User: What chemical problem does a binder face on the ImmA/IrrE family metallo-endopeptidase from Comamonadaceae? I am starting from a 63-residue minibinder.

Target: MSQPLHEGFPVAPLSRARIRAAAVHARRILELPDGRINIPRLLDKLSQYGIHYDVFDQKSEPVPREVEACYVPEDRTLYIRDTVHAEMEKGGNRSRFTFGHELGHAVLAHRRTLNRQSGSTIPIYCGSEWQANCFAAEFIMPLTEITKFNLYSVDAIAEHFGVSPAAAGFRLDDLTKKGEIRKKP

Starting binder: MSEEEAIARFAVEQMYIVAMEAPKVFKLLAAIFKDDPEYQELLRRLAEKYKDNPRLREILREV

Predicted structure:
């Protein structure tokens, strides 16, 4: 098992609007209810479509501790660290955004180009990390629910979607800065 | 060859692999991007490059 590295590679440009549309469609097709996503149930549903998952542990793999999950397009599998998977089973807040990020790589079809063969290792992260983060934000914390439920504070977003205050804060700041929602006093 | 063209050709090859190996995943992704004109252009490229593949033609008829 090679160590994962953050490497950017060029991907086809995707605007935020296109990523949002993809996230909205994905939620509808996957029949996700409002609120926090039940990640274990979603993983099972994705497996029925042929997007698999596998749990790995620290002892079995020489993987840096910071790698919580990764999507491998060659076998269409989401590899998830055992401690992260256990947190998902408990309904914890920290893993939803990480899951959304890796699902973004799957939905947006991120792959290294074949003109630079990287061998047989598990993919090292690509430079299209912005697109995956954008997908995660749109998929996990959709704008339509934010407006529908008046989720205009960090605490409201974090509680409703079951994400960390950091992820909720980033979403709130980004939507406000882009003029898509108004700040609340 | 431009970087954008190289990326598009690579994307078409990956779409082909997914369509052949995991047609349910291919159909899911096609549904997710059904209104995306750039994705539809990649589908047209895929269909043209592999027009002599009857299994792919059948899969593409469904997307």
């Amino acid at each position: 098992m090679s160590q994962p590295l953050h490497e950017g590679f060029p991907v086809a440009p995707l605007s935020r609007a296109r990523i949002r549309a993809a996230a909205v469609h994905a939620r509808r097709i996957l029949e996700l209810p409002d609120g926090r996503i039940n990640i274990p149930r979603l993983l099972d549903k994705l497996s029925q479509y042929g997007i698999h998952y596998d749990v790995f542990d620290q002892k079995s793999e020489p993987v840096p501790r910071e790698v919580e999950a990764c999507y491998v397009p060659e076998d269409r599998t989401l590899y998830i660290r055992d401690t992260v998977h256990a947190e998902m089973e408990k309904g914890g807040n920290r893993s939803r955004f990480t899951f959304g990020h890796e699902l973004g790589h799957a939905v947006l079809a991120h792959r290294r180009t074949l003109n630079r063969q990287s061998g047989s290792t598990i993919p090292i992260y690509c430079g299209s990390e912005w697109q995956a983060n954008c997908f995660a934000a749109e998929f996990i914390m959709p704008l339509t629910e934010i407006t529908k439920f008046n989720l205009y504070s960090v605490d409201a977003i974090a509680e409703h979607f079951g994400v960390s205050p950091a992820a909720a804060g980033f979403r709130l700041d980004d939507l406000t800065k882009k003029g898509e929602i108004r700040k609340k006093p | 060859m431009s970087e954008e063209e190289a990326i598009a050709r690579f994307a078409v090859e990956q779409m082909y692999i997914v369509a052949m190996e995991a047609p349910k995943v291919f159909k899911l992704l096609a549904a997710i991007f059904k209104d995306d004109p750039e994705y539809q252009e990649l589908l047209r490229r895929l269909a043209e490059k592999y027009k002599d593949n009857p299994r792919l033609r059948e899969i593409l008829r469904e997307v």

Model: The site mixes nonpolar helical surface with loops and positively charged arginines. Covering it displaces water, so a binder must fit its shape while compensating any polar groups it buries. All structures and binding outcomes here are computed, not measured.

User: If the binder carried Asp36Glu, would it bind more strongly?

Model: No, predicted binding weakens sharply. Binder Asp36, in a loop, rests against target Arg18 and forms a salt bridge with it, but the mutant has no reliable placement. Glutamate keeps the charge, so its extra length may be the problem.

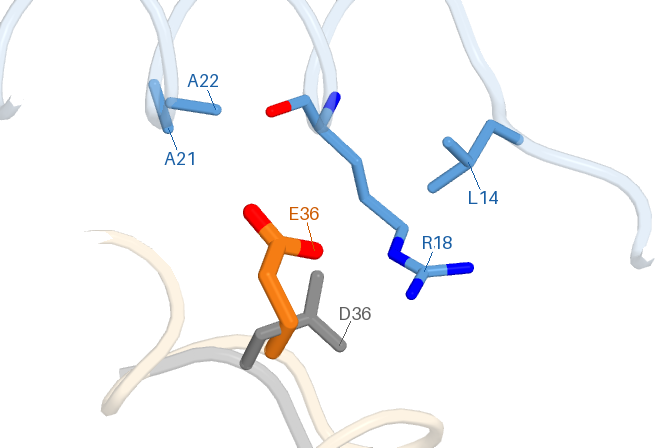
Asp36Glu overlaid on the parent pose near target Leu14, Arg18 and Ala22, with the old side chain gray, the new orange and target residues blue. Dashes in these pictures mark polar contacts in a single prediction; only those that persist from model to model count as bonds in the text.

User: Is Tyr39Arg likely to harm binding?

Model: Yes, it is predicted to be harmful. Tyr39, in the binder's third helix, only grazes target Arg18, and the mutant's position is uncertain. A positive charge there could repel that arginine, though losing tyrosine may itself matter.

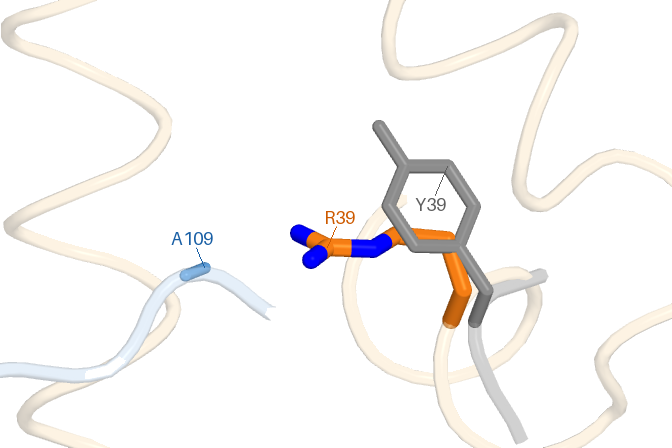
Tyr39Arg overlaid on the parent pose, with target Ala109.

User: Briefly, Tyr39Trp and binding?

Model: It impairs predicted binding, again without a dependable pose. Since a neutral aromatic also does worse, charge cannot explain both results. Tyrosine may support the binder's fold, but its slight target contact settles nothing.

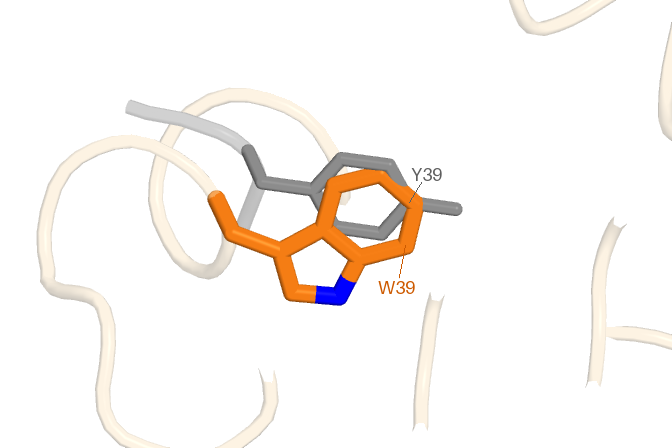
Tyr39Trp, with no target residue close enough to draw.

User: Would Glu21Trp with Ala22Glu disrupt binding?

Model: Yes, severely in the prediction. Glu21, ending the binder's first helix, forms a salt bridge with target Arg76, and binder Ala22 nestles against that same strand residue. The mutant finds no convincing arrangement. Both side chains grow, so crowding is plausible, but neither can be blamed individually.

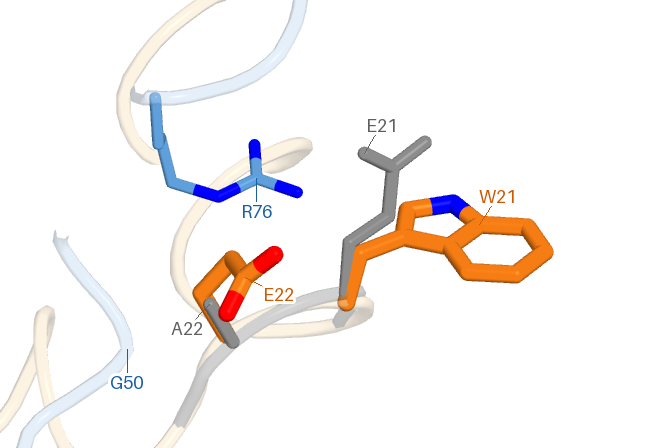
Glu21Trp and Ala22Glu overlaid on the parent pose, with target Gly50 and Arg76.

User: Is the Gln14Asn mutant expected to keep, gain or lose binding?

Model: It is expected to gain, and becomes the parent sequence. Gln14, in the binder's first helix, simply lies against target Arg111. Asparagine keeps that contact and adds a hydrogen bond, suggesting that the shorter amide is better positioned for this loop.

Elsewhere, binder Glu3 gains a salt bridge with target Arg116, binder Lys34 is no longer near the like charge of target Arg28, and binder Phe10 loses contact with target Leu114. These shifts may also matter.

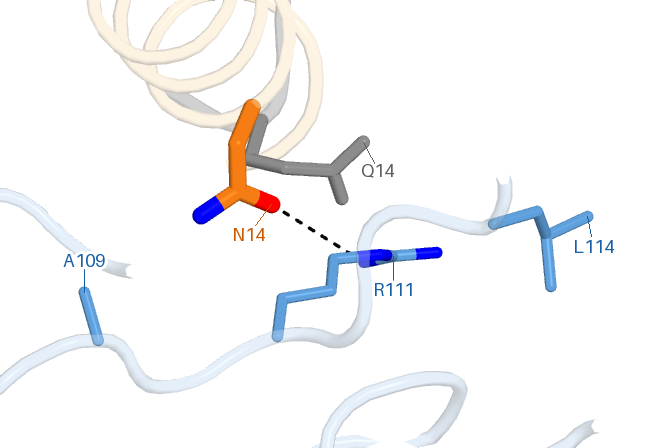
Gln14Asn with target Ala109, Arg111 and Leu114.

User: Would carrying Leu28Phe and Ala31Tyr strengthen binding?

Model: No, modelled binding becomes much weaker. In the binder's second helix, Leu28 leans on target Tyr49, while Ala31 brushes target His25 and Ile29. The mutant cannot be placed with confidence, perhaps because the added rings hold the helices apart.

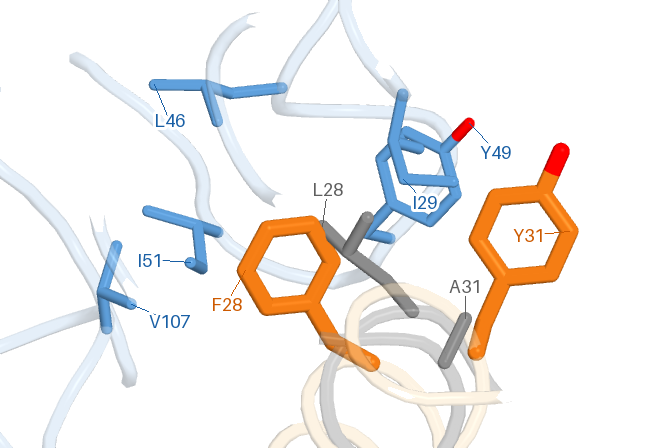
Leu28Phe and Ala31Tyr with target Ile29, Tyr49 and Val107.

User: Is Ala31Tyr alone likely to be harmful?

Model: Yes, the predicted loss is large, and the pose is again uncertain. Alanine's light contact with target His25 and Ile29 apparently does not mean there is room for a ring. This replacement could account for the previous result, leaving Leu28Phe unresolved.

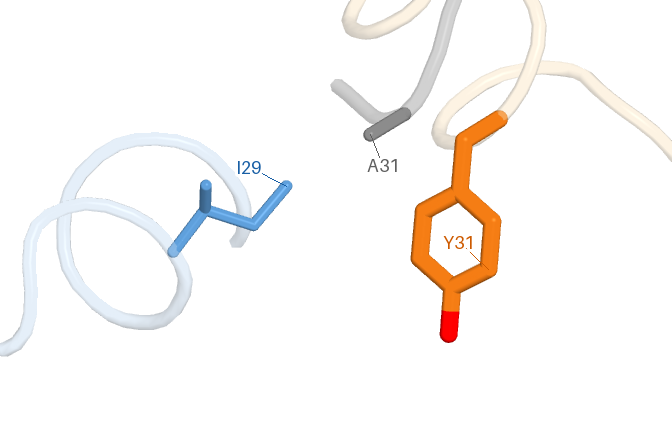
Ala31Tyr beside target Ile29.

User: In short, what do Leu29Gly and Ile32Val do together?

Model: They greatly impair predicted binding. Binder Leu29 contacts target Val107, while binder Ile32 fits against target Ala22, Ala26 and Val107 and hydrogen-bonds to His25 through backbone. No trustworthy pose remains. Both replacements remove nonpolar surface, and glycine may loosen the second helix, but their effects are not separated.

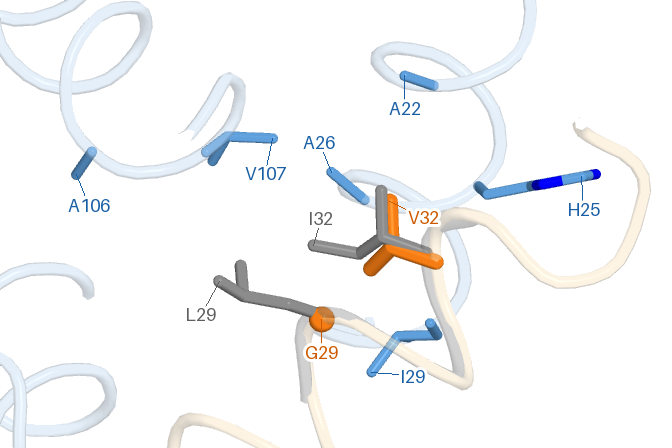
Leu29Gly and Ile32Val overlaid on the parent pose, with target Ala22, His25, Ala26 and Val107.

User: Would Lys24Tyr with Leu29Phe disrupt binding?

Model: Yes, heavy disruption is predicted. In the parent sequence, these second-helix residues meet target Tyr49 and Val107, respectively. The mutant's contacts cannot be assigned reliably. Either ring might fit poorly.

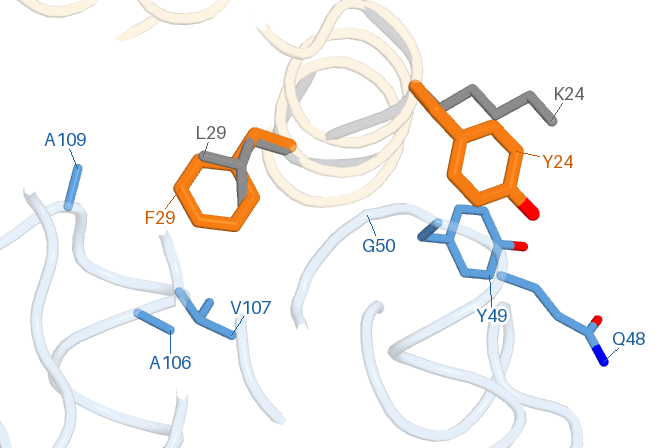
Lys24Tyr and Leu29Phe overlaid on the parent pose, with target Tyr49, Ala106 and Val107.

User: Should Glu21Gln with Leu29Phe keep, gain or lose binding?

Model: A large loss is expected, with no well-defined pose. Glutamine cannot retain binder Glu21's salt bridge to target Arg76, and phenylalanine adds bulk where leucine meets target Val107. Both mutants containing Phe29 fare badly, which makes it suspect without isolating it.

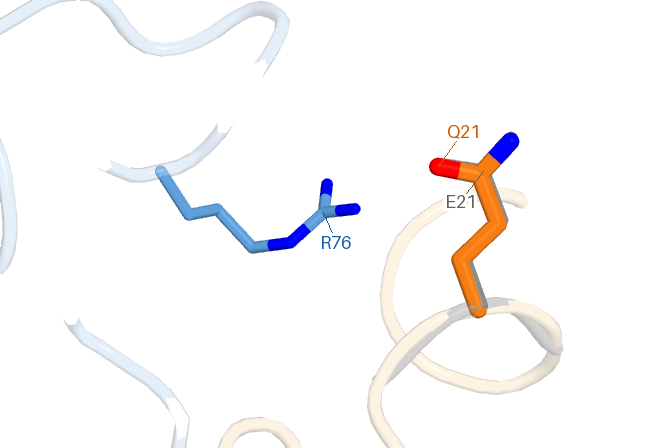
Glu21Gln overlaid on the parent pose, beside target Arg76.

User: If the binder carried Phe33Asp, would it bind more tightly?

Model: No, far more weakly in the prediction. Phe33, ending the binder's second helix, covers target Ala22, Val107 and Leu108, whereas the mutant has no credible placement. Aspartate probably sacrifices that nonpolar packing and brings a charge that is costly to bury.

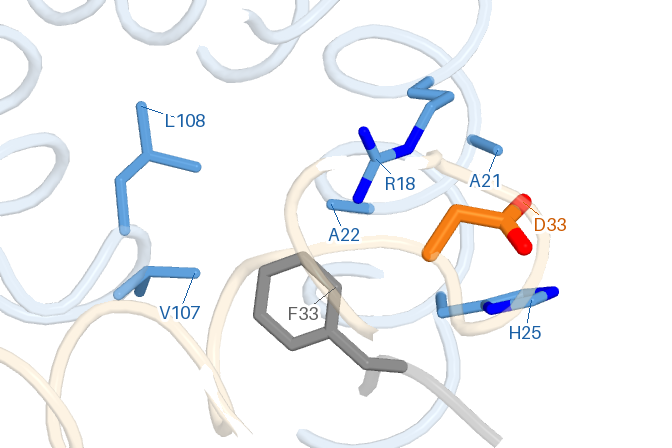
Phe33Asp overlaid on the parent pose, with target Ala22, Val107 and Leu108.

User: Is Glu21Arg with Leu29Gln likely to be harmful?

Model: No, the pair is predicted to be beneficial and becomes the parent sequence. Where binder Leu29 rested on target Val107, glutamine hydrogen-bonds to the backbone of target Ala106, plausibly satisfying a polar group that leucine cannot. Binder Arg21 only skims target Arg76, so the old salt bridge is dispensable in this combination.

The gain comes despite binder Glu3, Val25 and Phe33 losing their contacts with target Arg116, Ile51 and Val107, respectively. This mutant alone cannot assign the credit to either replacement.

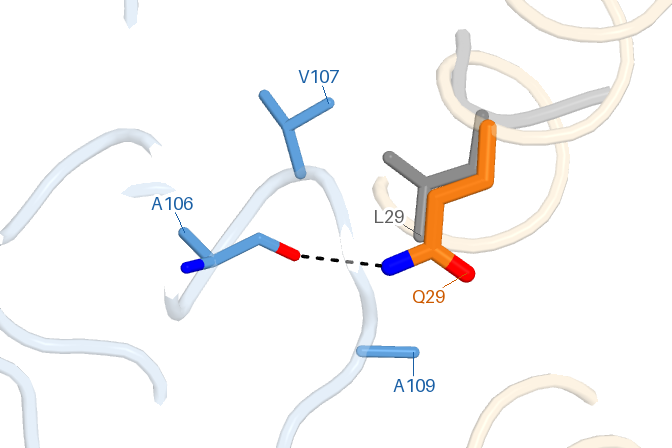
Leu29Gln with target Ala106, Val107 and Ala109.

User: Briefly, Lys24Pro plus Glu38Asn and binding?

Model: They strongly impair modelled binding. Binder Lys24 now contacts target Tyr49 and Gly50, while proline keeps only Tyr49. In the binder's third helix, Asn38 still touches target Arg18 but lacks glutamate's salt bridge. The lost charge pairing, proline's backbone constraint or both could be responsible.

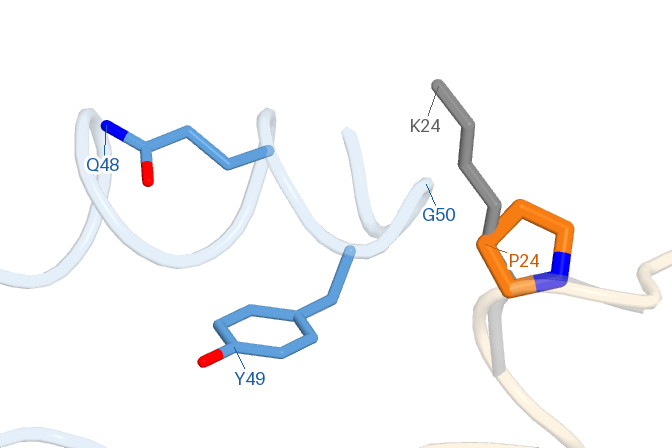
Lys24Pro with target Gln48, Tyr49 and Gly50.

User: Would Arg9Leu with Phe10Arg disrupt binding?

Model: No, they enhance predicted binding, and both enter the parent sequence. Position 9, in the binder's first helix, makes no consistent target contact before or after. Binder Phe10 lies against target Thr113, whereas arginine only brushes Thr113 and Asn115. These contacts do not explain the gain or show which replacement supplies it.

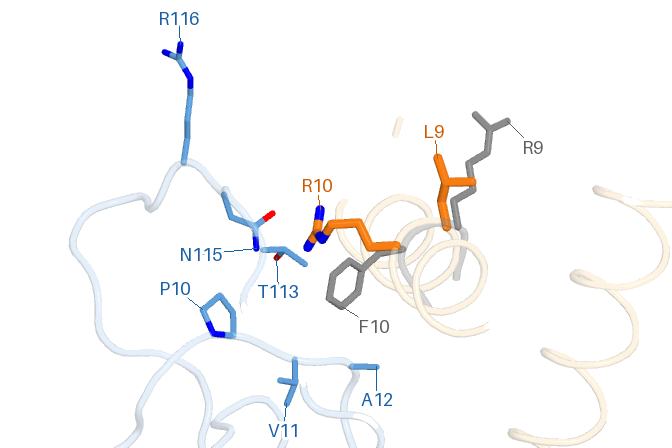
Arg9Leu and Phe10Arg with target Ala12, Thr113 and Asn115.

User: Is Gln29Leu expected to keep, gain or lose binding?

Model: It is expected to lose a great deal, leaving no reliable pose. Binder Gln29 hydrogen-bonds to the target's Ala106 backbone and fits against Val107 and Ala109. Leucine is similar in size but lacks the amide, suggesting that this bond matters. The reversal isolates glutamine's value in the current parent sequence, although earlier ones accommodate leucine.

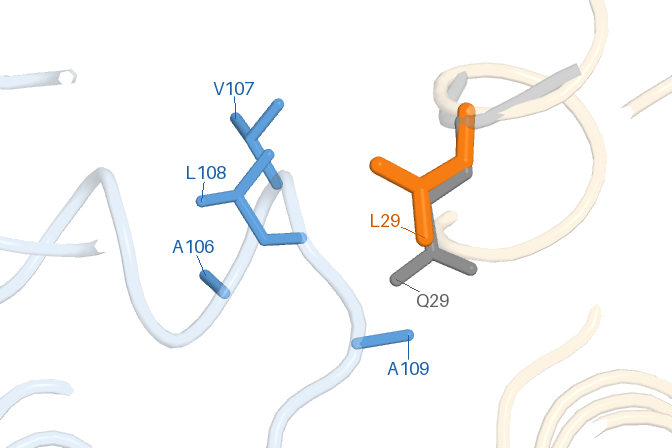
Gln29Leu overlaid on the parent pose, with target Ala106, Val107 and Ala109.

User: Would a binder with Lys24Tyr and Ala31Leu bind more strongly?

Model: No, computed binding drops steeply. Binder Tyr24 keeps lysine's contact with target Tyr49, but both it and binder Val25 lose target Gly50. Binder Leu31 grazes target Ile29 and loses alanine's light touch on His25. Added bulk may displace the second helix, consistent with Ala31Tyr, though either replacement could contribute.

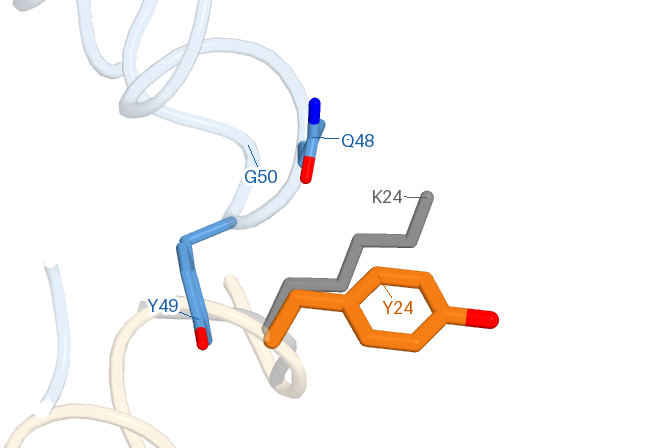
Lys24Tyr with target Gln48, Tyr49 and Gly50.

User: Is Leu28Ile likely to harm binding?

Model: Yes, considerable harm is predicted. Binder Leu28 sits against target Tyr49, while the mutant's placement is unresolved. Isoleucine is equally large and nonpolar but branches nearer the backbone, so shape is the likely issue.

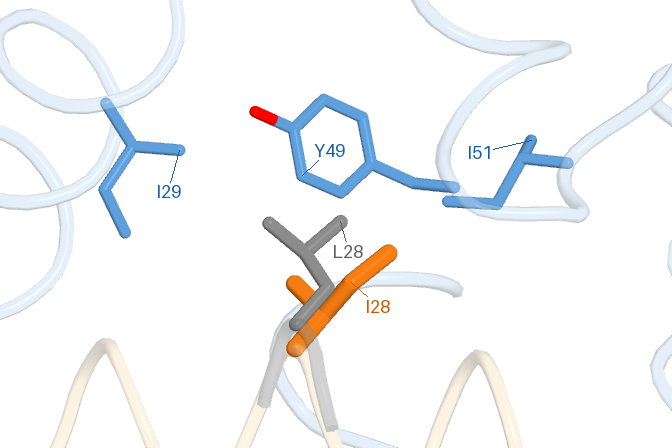
Leu28Ile with target Ile29, Tyr49 and Ile51.

User: Which design comes out best, and what does this target want?

Model: The best carries Arg9Leu, Phe10Arg, Gln14Asn, Glu21Arg and Leu29Gln. Its predicted binding is far better than the starting binder's, and its interface is modelled with confidence.

Final binder: MSEEEAIALRAVENMYIVAMRAPKVFKLQAAIFKDDPEYQELLRRLAEKYKDNPRLREILREV

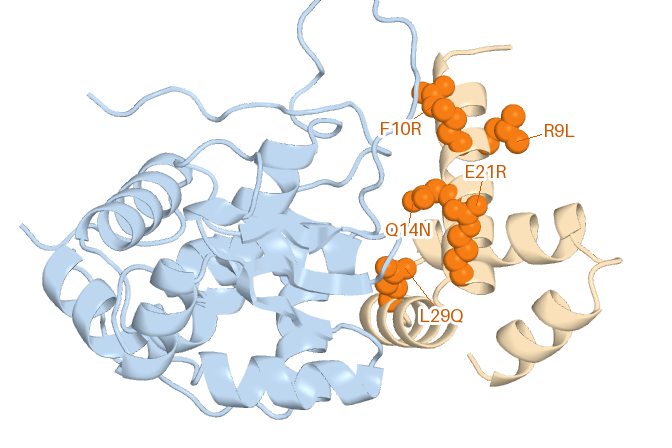
The final complex, with the target pale blue, the binder pale orange and side chains that differ from the start as orange spheres.

The predictions favor a closely fitted second helix on the binder: Leu28 against target Tyr49, Ile32 against target Ala22, Ala26 and Val107, and Phe33 against target Ala22 and Leu108. Binder Val25 adds a backbone-to-backbone hydrogen bond with target Tyr49.

Around this nonpolar core, they favor well-placed amides. Binder Gln29 bonds to the target's Ala106 backbone, and in the final model binder Asn14 bonds to the target's Ala109 backbone while resting on Arg111. The acidic binder residues Asp36 and Glu38 pair with target Arg18. Binder Lys24 and Glu38 seem worth keeping, but, like Leu9, Arg10 and Arg21, they are never assessed alone.

The predictions argue against bulk at binder position 31, a negative charge at 33, and arginine or tryptophan in place of Tyr39. Even the conservative replacements Asp36Glu and Leu28Ile are strongly disfavored, suggesting that this target needs side chains matched in length and branching as well as chemistry.